# A helical minibinder against a RimI-like acetylase

The starting design is a 91-residue minibinder that lays two helices against a mostly helical patch of its target, the ribosomal protein S18 acetylase RimI-like enzyme from Cellvibrionales. All structures and binding outcomes here come from computed models of the complex, not from measurements.

Target sequence: MPEISFRPCHPRDVDRAVPLIYSSGPAAFDYVFCDCSEQQSLEFLRQAFVAGNSEFGYRQHTAALLDGTLVGVGAIRDATQNLAFTLSAFRSIASFYPPLAAMRTITRGLRAELVIQPPKSGVGVIYHLGVVPEYRGRGIGKKLLQKLLGRIHEKGLETAALDVAETNPRAKSLYKCMGFSEKHTRTTGLHSRFGRVPDHTHMELPLNSGKQPV

Starting design: MSKREEFREKFYKKKEKILDLLDKAVEEIEALVKEYRSKSGDDDDDDKEKIREKIREKVAIFLILLQLLVIQIHFEEKIEEEIEEEEEEEE

Folding the sequences together gives this model.
């Protein structure tokens, strides 16, 4: 029986991890990172993944392996990283784009954060969750999510959270089954000629046992 | 609405205003770059230098606004921590 194992991502995972990261929000990645061509979002994500320091970096991502093959990816972050991730994202953008394109891309990225917001204090956010399509429906996504929830709990954070696009009702159903509840939906009209940011529902799961307000 | 939710809502409204100013700065720079490129020949050198000066000014404005946003992110984090501590003490 093949078993699912987990490890941190490495730079060498870029070819398998980046398409999965992209699959977590293709339209939003294209909105932010495609400035002059449709390929720029994946090209940017590859460079940023290998660089390692930003929210897109390999250091932030956990690989799910089946028989030694990377089949899933996911990441966590919390508010203590917000400033560092913002600055490292700016550095990654400045190193990838010409100056004017970098300014446009930074502005679009910051505007997307009005919808998909960085974590608030005490909250661990799960992001960039993706599973190879051929392996969906086998519980890999659930087990990876459980692994990430465990990491949030180990960091002492009181609440786990995520943002799910309106275009992904299957993921929303999974999160509800795992105990996440909907808190609010942020609506948006953000679009470019390459992509758009769909409405996102913020969902939370309290991690503290025995002391929940009624 | 909790104190933390109220603060976060006000913070994001201010962020959106800064983003509008960033967009405006980018639009102005784009227009100036287009104007610069439309000038050719020797007769336009003084005009091109004036346009370059305007571009430098708007880039500086963009960078200042971006730096203000970074400062806000830092202070927002500290203020949210203080509010969270108050809410825990009330429980």
């Amino acid at each position: 029986m093949p078993e699912i194992s987990f490890r941190p991502c490495h730079p060498r995972d870029v070819d398998r991890a980046v398409p999965l990261i992209y699959s977590s929000g293709p339209a939003a990645f294209d909105y932010v990172f495609c400035d002059c061509s449709e390929q720029q979002s994946l090209e940017f994500l590859r460079q940023a993944f290998v660089a390692g320091n930003s929210e897109f970096g390999y250091r932030q991502h956990t690989a799910a392996l089946l028989d030694g093959t990377l089949v899933g990816v996911g990441a966590i972050r919390d508010a203590t990283q917000n400033l560092a991730f913002t600055l490292s994202a700016f550095r990654s953008i400045a190193s990838f784009y010409p100056p004017l394109a970098a300014m446009r891309t930074i502005t679009r990225g910051l505007r997307a954060e009005l919808v998909i917001q960085p974590p608030k204090s005490g909250v661990g956010v799960i992001y960039h969750l993706g599973v190879v399509p051929e392996y969906r429906g086998r519980g890999i996504g659930k087990k990876l999510l459980q692994k990430l929830l465990g990491r949030i709990h180990e960091k002492g954070l009181e609440t786990a959270a995520l943002d799910v696009a309106e275009t992904n009702p299957r993921a929303k159903s999974l999160y509800k089954c795992m105990g996440f509840s909907e808190k609010h939906t942020r609506t948006t009209g953000l679009h470019s000629r390459f992509g758009r940011v769909p409405d996102h529902t913020h969902m939370e799961l309290p991690l503290n046992s025995g002391k929940q307000p009624v | 609405m909790s104190k933390r939710e109220e603060f976060r809502e006000k913070f994001y409204k201010k962020k959106e205003k800064i983003l509008d100013l960033l967009d405006k700065a980018v639009e102005e720079i784009e227009a100036l770059v287009k104007e610069y490129r439309s000038k050719s020949g020797d007769d336009d050198d003084d005009d091109k230098e004036k346009i370059r000066e305007k571009i430098r000014e708007k880039v500086a404005i963009f960078l200042i606004l971006l730096q203000l946003l970074v400062i806000q992110i830092h202070f927002e984090e500290k203020i949210e921590e203080e509010i969270e501590e108050e809410e825990e003490e009330e429980e």

The binder's first helix runs along the target's Leu100, Met103, Leu110 and Leu114, forming salt bridges with the nearby Arg104, Arg111 and Glu113. Its second helix covers target Thr86, Leu87, Phe90, Met103 and Ile106, then ends in an acidic stretch near target Glu158.

## The acidic tail and the Leu114 patch

What is the call on Glu88Lys: keep, cut or indifferent?

Indifferent; predicted binding is flat, so the starting design stays. Near the end of the second helix, Glu88 lies close to the like charge of target Glu158. Lysine removes that pairing but finds no lasting partner, which suggests that charge this far out matters little.

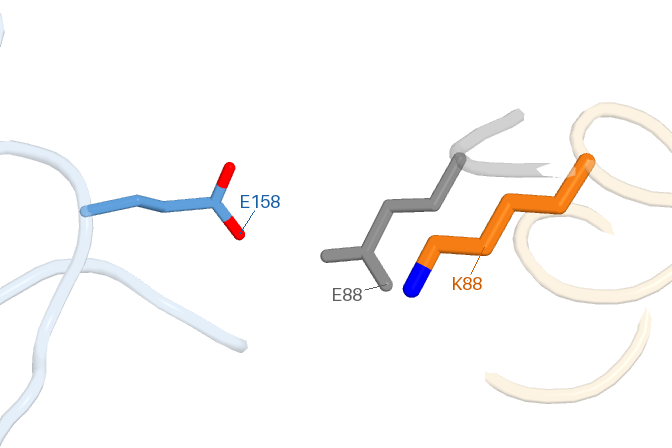
Glu88Lys beside target Glu158, with the old side chain in gray, the new one in orange and the target in blue. In every panel, a dashed line is a polar contact in that particular model; the text follows the consensus of the predictions, so the two can differ.

Does the Glu16Leu mutant gain or lose affinity for the target?

It gains predicted affinity and becomes the best design so far. In the first helix, both glutamate and leucine rest against target Leu114, and in this setting a nonpolar side chain is plausibly the better neighbor. Contacts also shift elsewhere, including a new hydrogen bond from binder Glu77 to target Asn82, so the benefit may not be purely local.

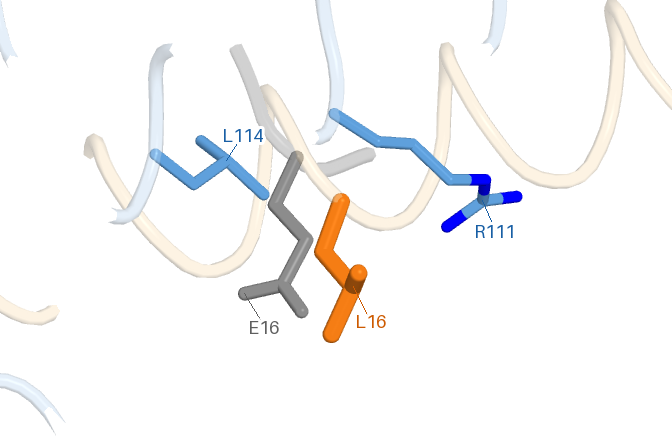
Glu16Leu with target Arg111 and Leu114.

Which word fits the binding of Tyr12Asp/Leu69His/Glu76Asp: stronger or weaker?

Far weaker in the prediction, and the edits are dropped. Binder position 12 trades its packing against target Leu114 for a salt bridge with target Arg186. His69 meets target Leu110 as leucine did, and position 76 has no steady partner either way. Putting polar groups against these leucines probably costs more than the bridge returns, though no single edit can be blamed.

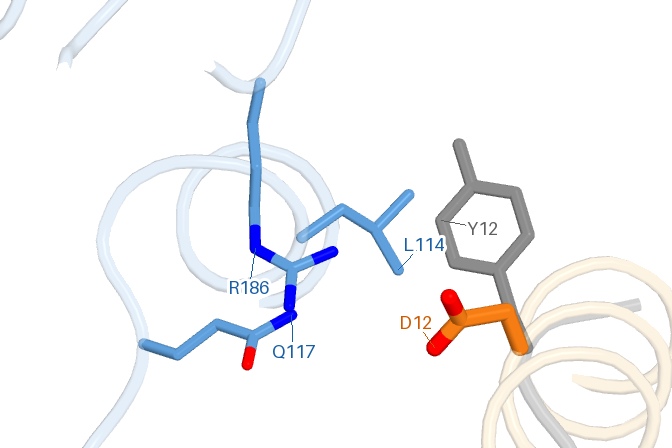
Tyr12Asp with target Leu114, Gln117 and Arg186.

## The middle of the two helices

Does binding go down after Ile73Lys?

No, it is predicted to stay level, and isoleucine remains. In the best design so far, this second-helix residue has no consistent contact, whereas lysine reaches target Glu113 to form a salt bridge. The attraction may only just repay the cost of drawing both charges away from water.

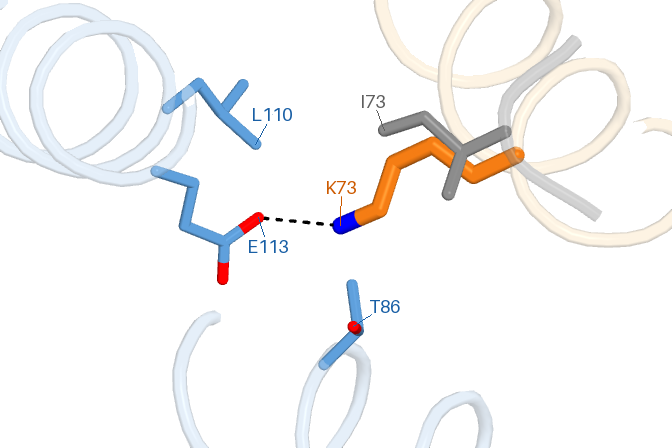
Ile73Lys with target Thr86, Leu110 and Glu113.

What is the verdict on Leu22Thr: tighter, looser or the same?

Looser, as modelled, so Leu22 stays in the first helix. Leucine only grazes target Thr107, while threonine settles against it, and binder Lys15 loses its packing with target Leu114. These contacts do not clearly explain the loss. Threonine's poorer fit to a helical backbone may contribute.

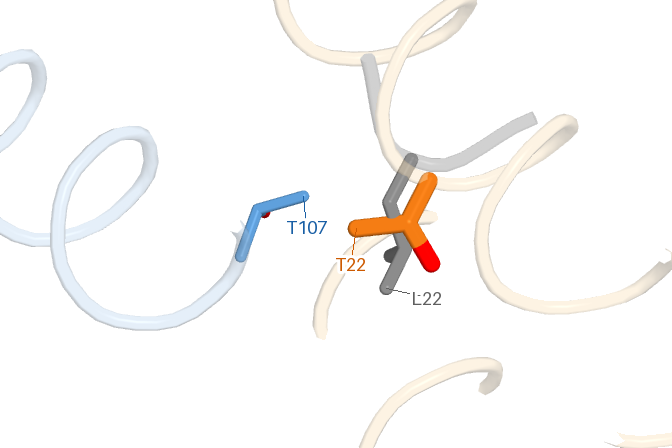
Leu22Thr next to target Thr107.

Is Asp23Glu/Phe62Trp/Glu81Gln one to keep, one to cut or a matter of indifference?

Computed binding is flat, so it makes no difference and is not carried forward. Glu23 preserves the salt bridge to target Arg111, while Gln81 eases away from target Ser121. Trp62 retains phenylalanine's contact with target Met103 and extends to Ile106, but binder Leu66 loses that same isoleucine, so the larger ring may simply redistribute the packing.

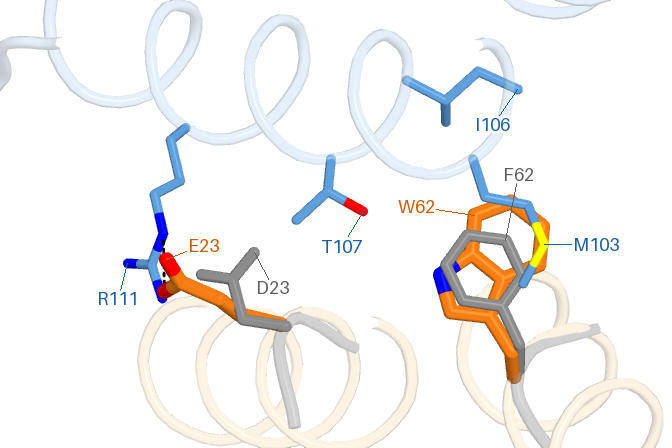
Phe62Trp and Asp23Glu with target Met103, Ile106, Thr107 and Arg111.

Is affinity gained or lost with Glu77Thr?

Neither; expected affinity is unchanged, and the edit is set aside. The shorter threonine gives up the hydrogen bond from the second helix to target Asn82 and finds no replacement. That bond appears to be dispensable.

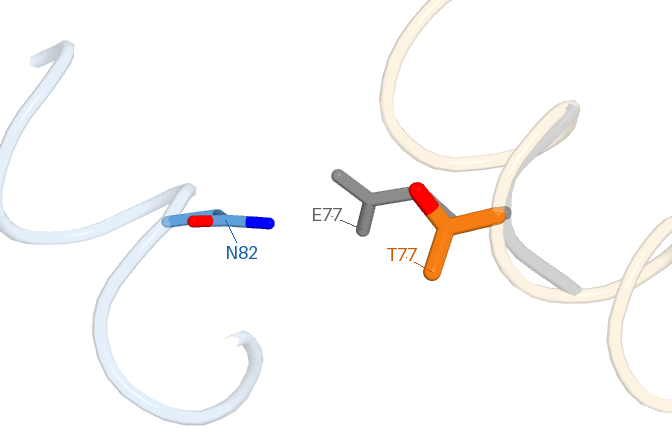
Glu77Thr near target Asn82.

## Around the target's Arg111

Is the Leu16His mutant's binding stronger or weaker?

Weaker, by prediction, so leucine stays. Leu16 sits against target Leu114, whereas histidine only brushes that residue and target Arg111. The flat, more polar ring seems less able to maintain this hydrophobic contact.

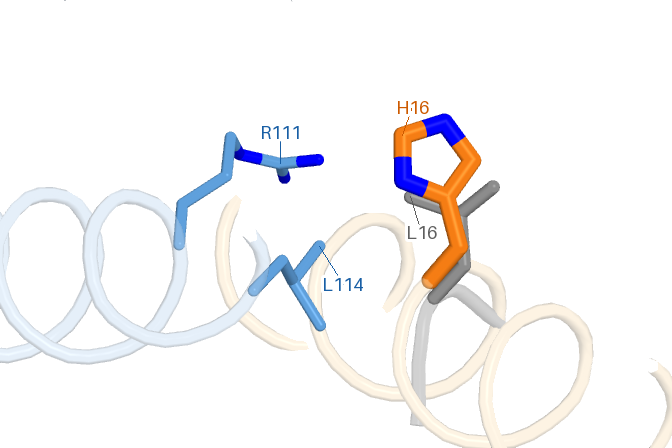
Leu16His with target Arg111 and Leu114.

Does binding fall with Asp20Pro/Phe62Tyr/Glu81Val?

Yes, predicted binding falls sharply, and the mutant is discarded. Pro20 loses aspartate's salt bridge to target Arg111, and the backbone of binder Leu19 loses its hydrogen bond to the same arginine. Tyr62 stays against target Met103, adding hydrogen bonds to its backbone and to target Thr107, while Val81 leaves target Ser121. Proline is the likeliest culprit, since it lacks both the charge and the backbone NH that a helix relies on, but it is not tested alone.

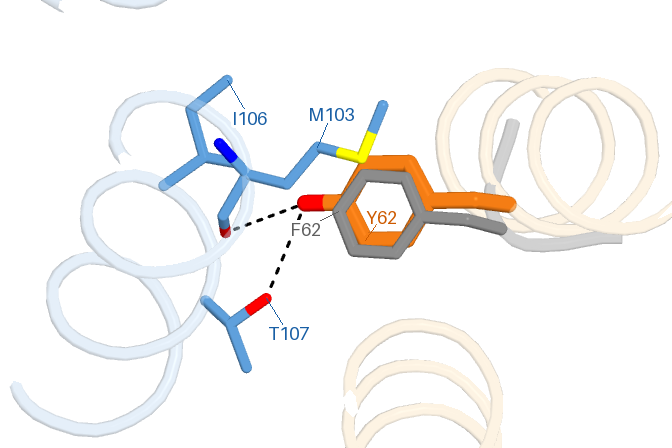
Phe62Tyr with target Met103, Ile106 and Thr107.

Does Leu19Val leave binding tighter, looser or the same?

Tighter in the model, making this the best design so far, with Leu16 carried along. Valine nestles among target Leu110, Arg111 and Leu114 as leucine did, though the backbone hydrogen bond to Arg111 goes. Along the same helix, binder Arg8, Asp23 and Val26 pick up packing with target Lys120, Thr107 and Met103, respectively. A smaller nonpolar side chain may let the helix seat more comfortably.

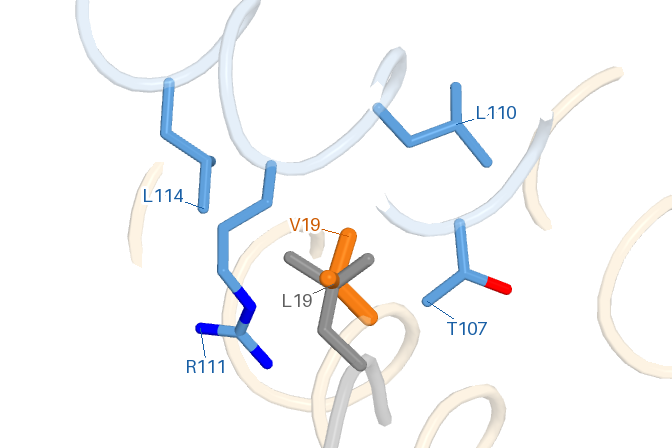
Leu19Val among target Thr107, Leu110, Arg111 and Leu114.

Keep, cut or indifferent: which is it for Asp23Glu/Glu77Gln/Ile79Val?

Keep; predicted binding improves, and all three edits join the best design so far. Glu23 holds aspartate's salt bridge to target Arg111 and its packing with Thr107. Gln77 hydrogen-bonds to the backbone of target Ala79, which glutamate scarcely reached. Binder position 79 has no stable target contact before or after. The new bond is the visible difference, but this mutant cannot show which edit is responsible.

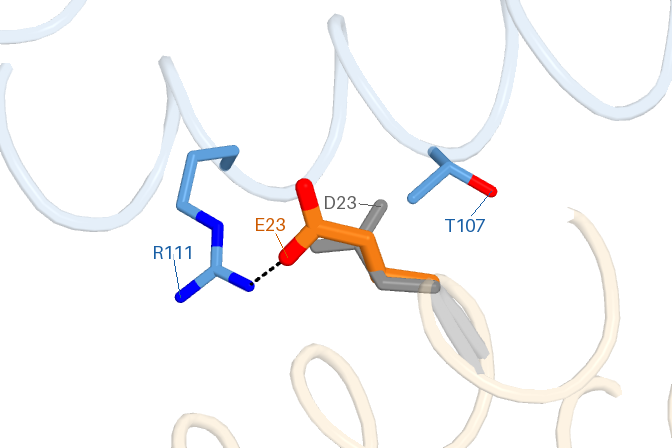
Asp23Glu with target Thr107 and Arg111.

## Along the binder's second helix

Does Glu84Tyr add affinity or take it away?

Neither; computed affinity is unchanged, and Glu84 stays. Glutamate hydrogen-bonds to target Ser121 but sits near the negative charge of target Glu158. Tyrosine lies against Ser121, Gly122 and Glu158 of the target and hydrogen-bonds to the last. This looks more complementary, and the contacts do not explain the lack of benefit.

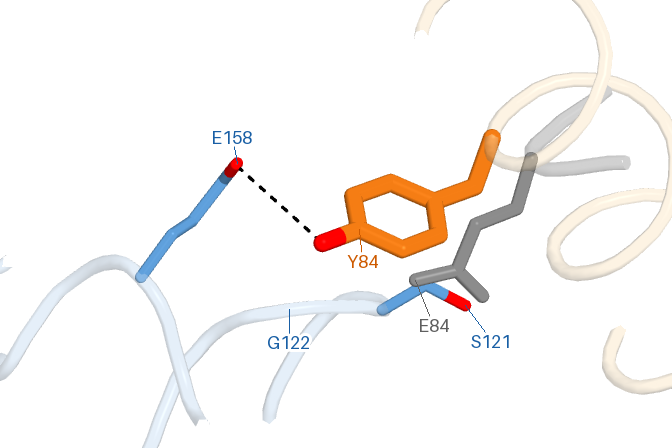
Glu84Tyr with target Ser121, Gly122 and Glu158.

Would stronger or weaker better describe binding by Phe62Trp/Ile73Lys/Glu84Tyr?

Neither; it is predicted to be about equal, and nothing is adopted. Trp62 adds target Ile106 and a hydrogen bond to Thr107, while binder Leu66 again loses Ile106. Ile73, by now resting on target Asn82, Leu83 and Thr86, gives way to a lysine that hydrogen-bonds to Thr86 and pairs with Glu113. Position 84 switches its hydrogen bond from target Ser121 to Glu158. These look largely like exchanges of similar value.

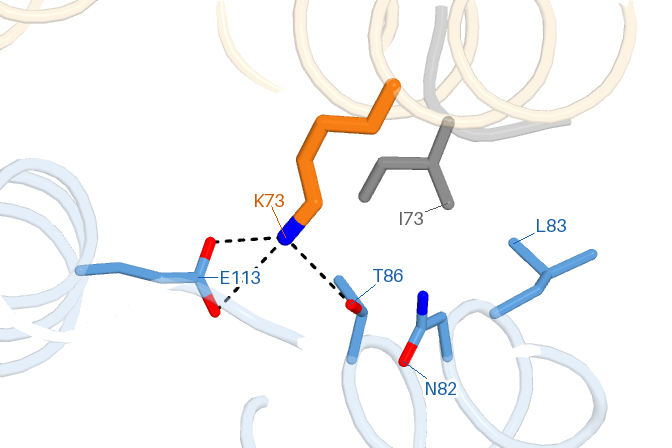
Ile73Lys with target Asn82, Leu83, Thr86 and Glu113.

After Gln77Thr, does binding drop?

No, modelled binding holds level, and glutamine is retained. Threonine loses the hydrogen bond to the backbone of target Ala79, while binder Lys15 gains a distant salt bridge with target Glu113. Unless that bridge compensates, the Ala79 bond is unlikely by itself to explain the gain from Asp23Glu/Glu77Gln/Ile79Val.

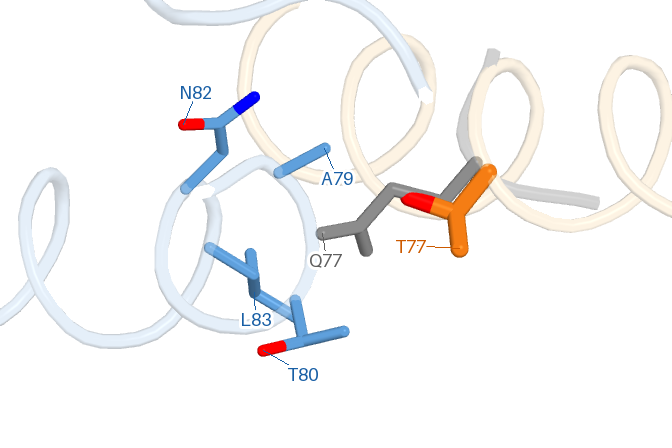
Gln77Thr with target Ala79, Thr80, Asn82 and Leu83.

What is the verdict on Phe62Trp alone: tighter, looser or the same?

The same, as predicted, so Phe62 stays. Both rings lie on target Met103, and tryptophan also reaches target Ile106 and hydrogen-bonds to Thr107. Binder Leu66 once more loses Ile106. With the edit isolated, it seems that tryptophan partly takes over a job its neighbor already does.

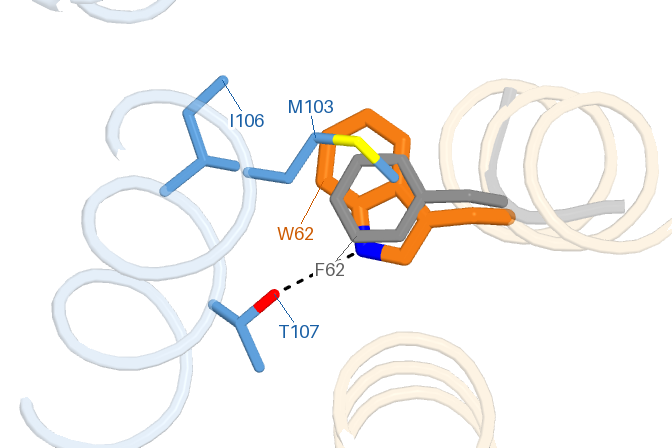
Phe62Trp with target Met103, Ile106 and Thr107.

## The helix ends and the target's loops

How should Phe62Trp/Glu81His/Glu84Tyr be called: keep, cut or indifferent?

Indifferent; expected binding is flat, and the best design so far stands. Trp62 repeats its contacts. His81 hydrogen-bonds to target Ser121, where Glu81 had no firm partner, and Tyr84 swaps its bond to that serine for packing against target Ser121, Gly122 and Glu158. Binder Ile29, Leu66 and Ile73 each give up some hydrophobic packing, which may offset the additions.

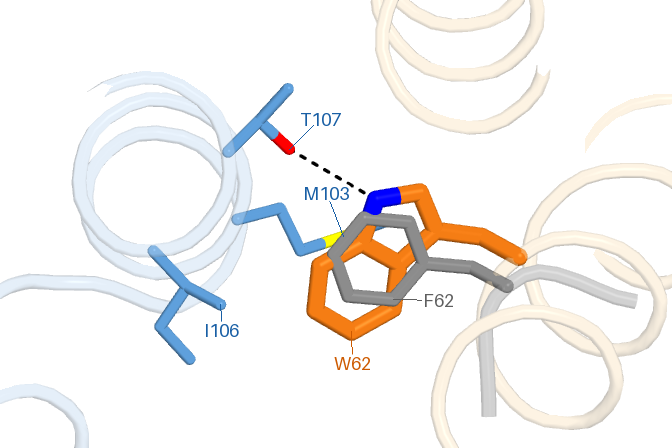
Phe62Trp in this combination, beside target Met103, Ile106 and Thr107.

Does the Leu16Glu/Gln67Gly/Glu84Tyr mutant gain or lose affinity?

Neither; predicted affinity holds steady, and the edits are left behind. Leu16 now only skims target Arg111 and Leu114, while the restored glutamate leans on Leu114 and binder Val19 loses it. Position 67 stays without a regular contact, and Tyr84 behaves as it did alone. Binder Arg4 and Arg8 gain hydrogen bonds to the target backbone at Ser121 and Pro118. Leucine at 16 may matter less in this later design, or the other edits may mask its loss.

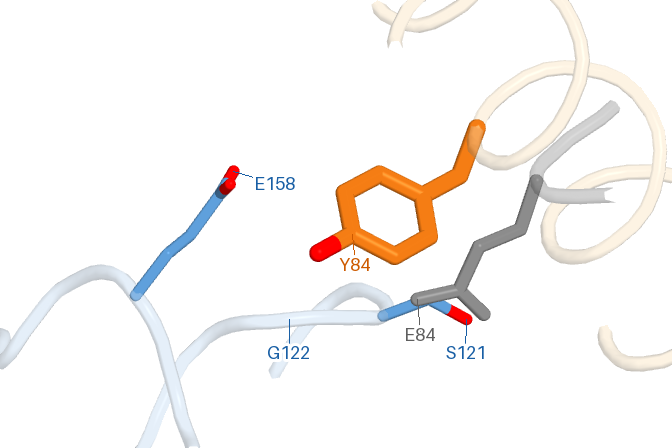
Glu84Tyr in this combination, beside target Ser121, Gly122 and Glu158.

On the present design, does Glu88Lys make binding stronger or weaker?

Neither; computed binding is about equal, and Glu88 remains. Both side chains lack a lasting contact with the target, which fits the earlier indifference to reversing this charge.

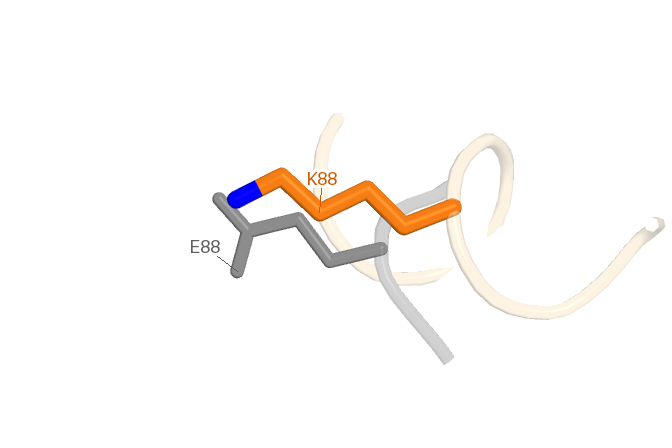
Glu88Lys, with no target residue near enough to draw.

## The whole interface

The best design overall carries Glu16Leu/Leu19Val/Asp23Glu/Glu77Gln/Ile79Val. It is predicted to bind far better than the starting design, and its interface is modelled with confidence.

Final design: MSKREEFREKFYKKKLKIVDLLEKAVEEIEALVKEYRSKSGDDDDDDKEKIREKIREKVAIFLILLQLLVIQIHFEQKVEEEIEEEEEEEE

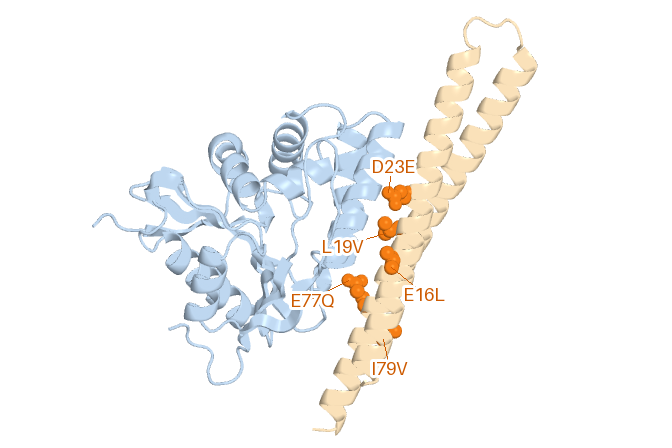
The final complex, with the target in pale blue, the binder in pale orange and the side chains that differ from the start as orange spheres.

The predictions favor a nonpolar binder face bordered by acidic residues. On the first helix, Tyr12 and Val19 cover the target's Leu110 and Leu114 patch, with compact valine preferred to leucine at 19. Leucine at 16 outperforms glutamate and histidine while position 19 is leucine, though its advantage is uncertain afterward. Binder Val26 and Ile29 cover the area around target Met103, Asp20 and Glu23 pair with target Arg111, and Glu30 pairs with target Arg104.

On the second helix, the hydrophobic Phe62, Leu66, Leu69, Val70 and Ile73 meet a target surface that includes Leu83, Leu87, Phe90, Met103, Ile106 and Leu110. The binder's Glu23, Gln77 and Val79 are supported only as a group. Tryptophan at 62, lysine at 73 and the changes tried at 81, 84 and 88 bring no predicted gain, even where they add contacts.

The predictions argue against histidine at binder position 16 and threonine at 22. Less directly, because the evidence comes from combined edits, they also argue against proline at 20 and against replacing Tyr12 and Leu69 with more polar residues beside the target's leucines.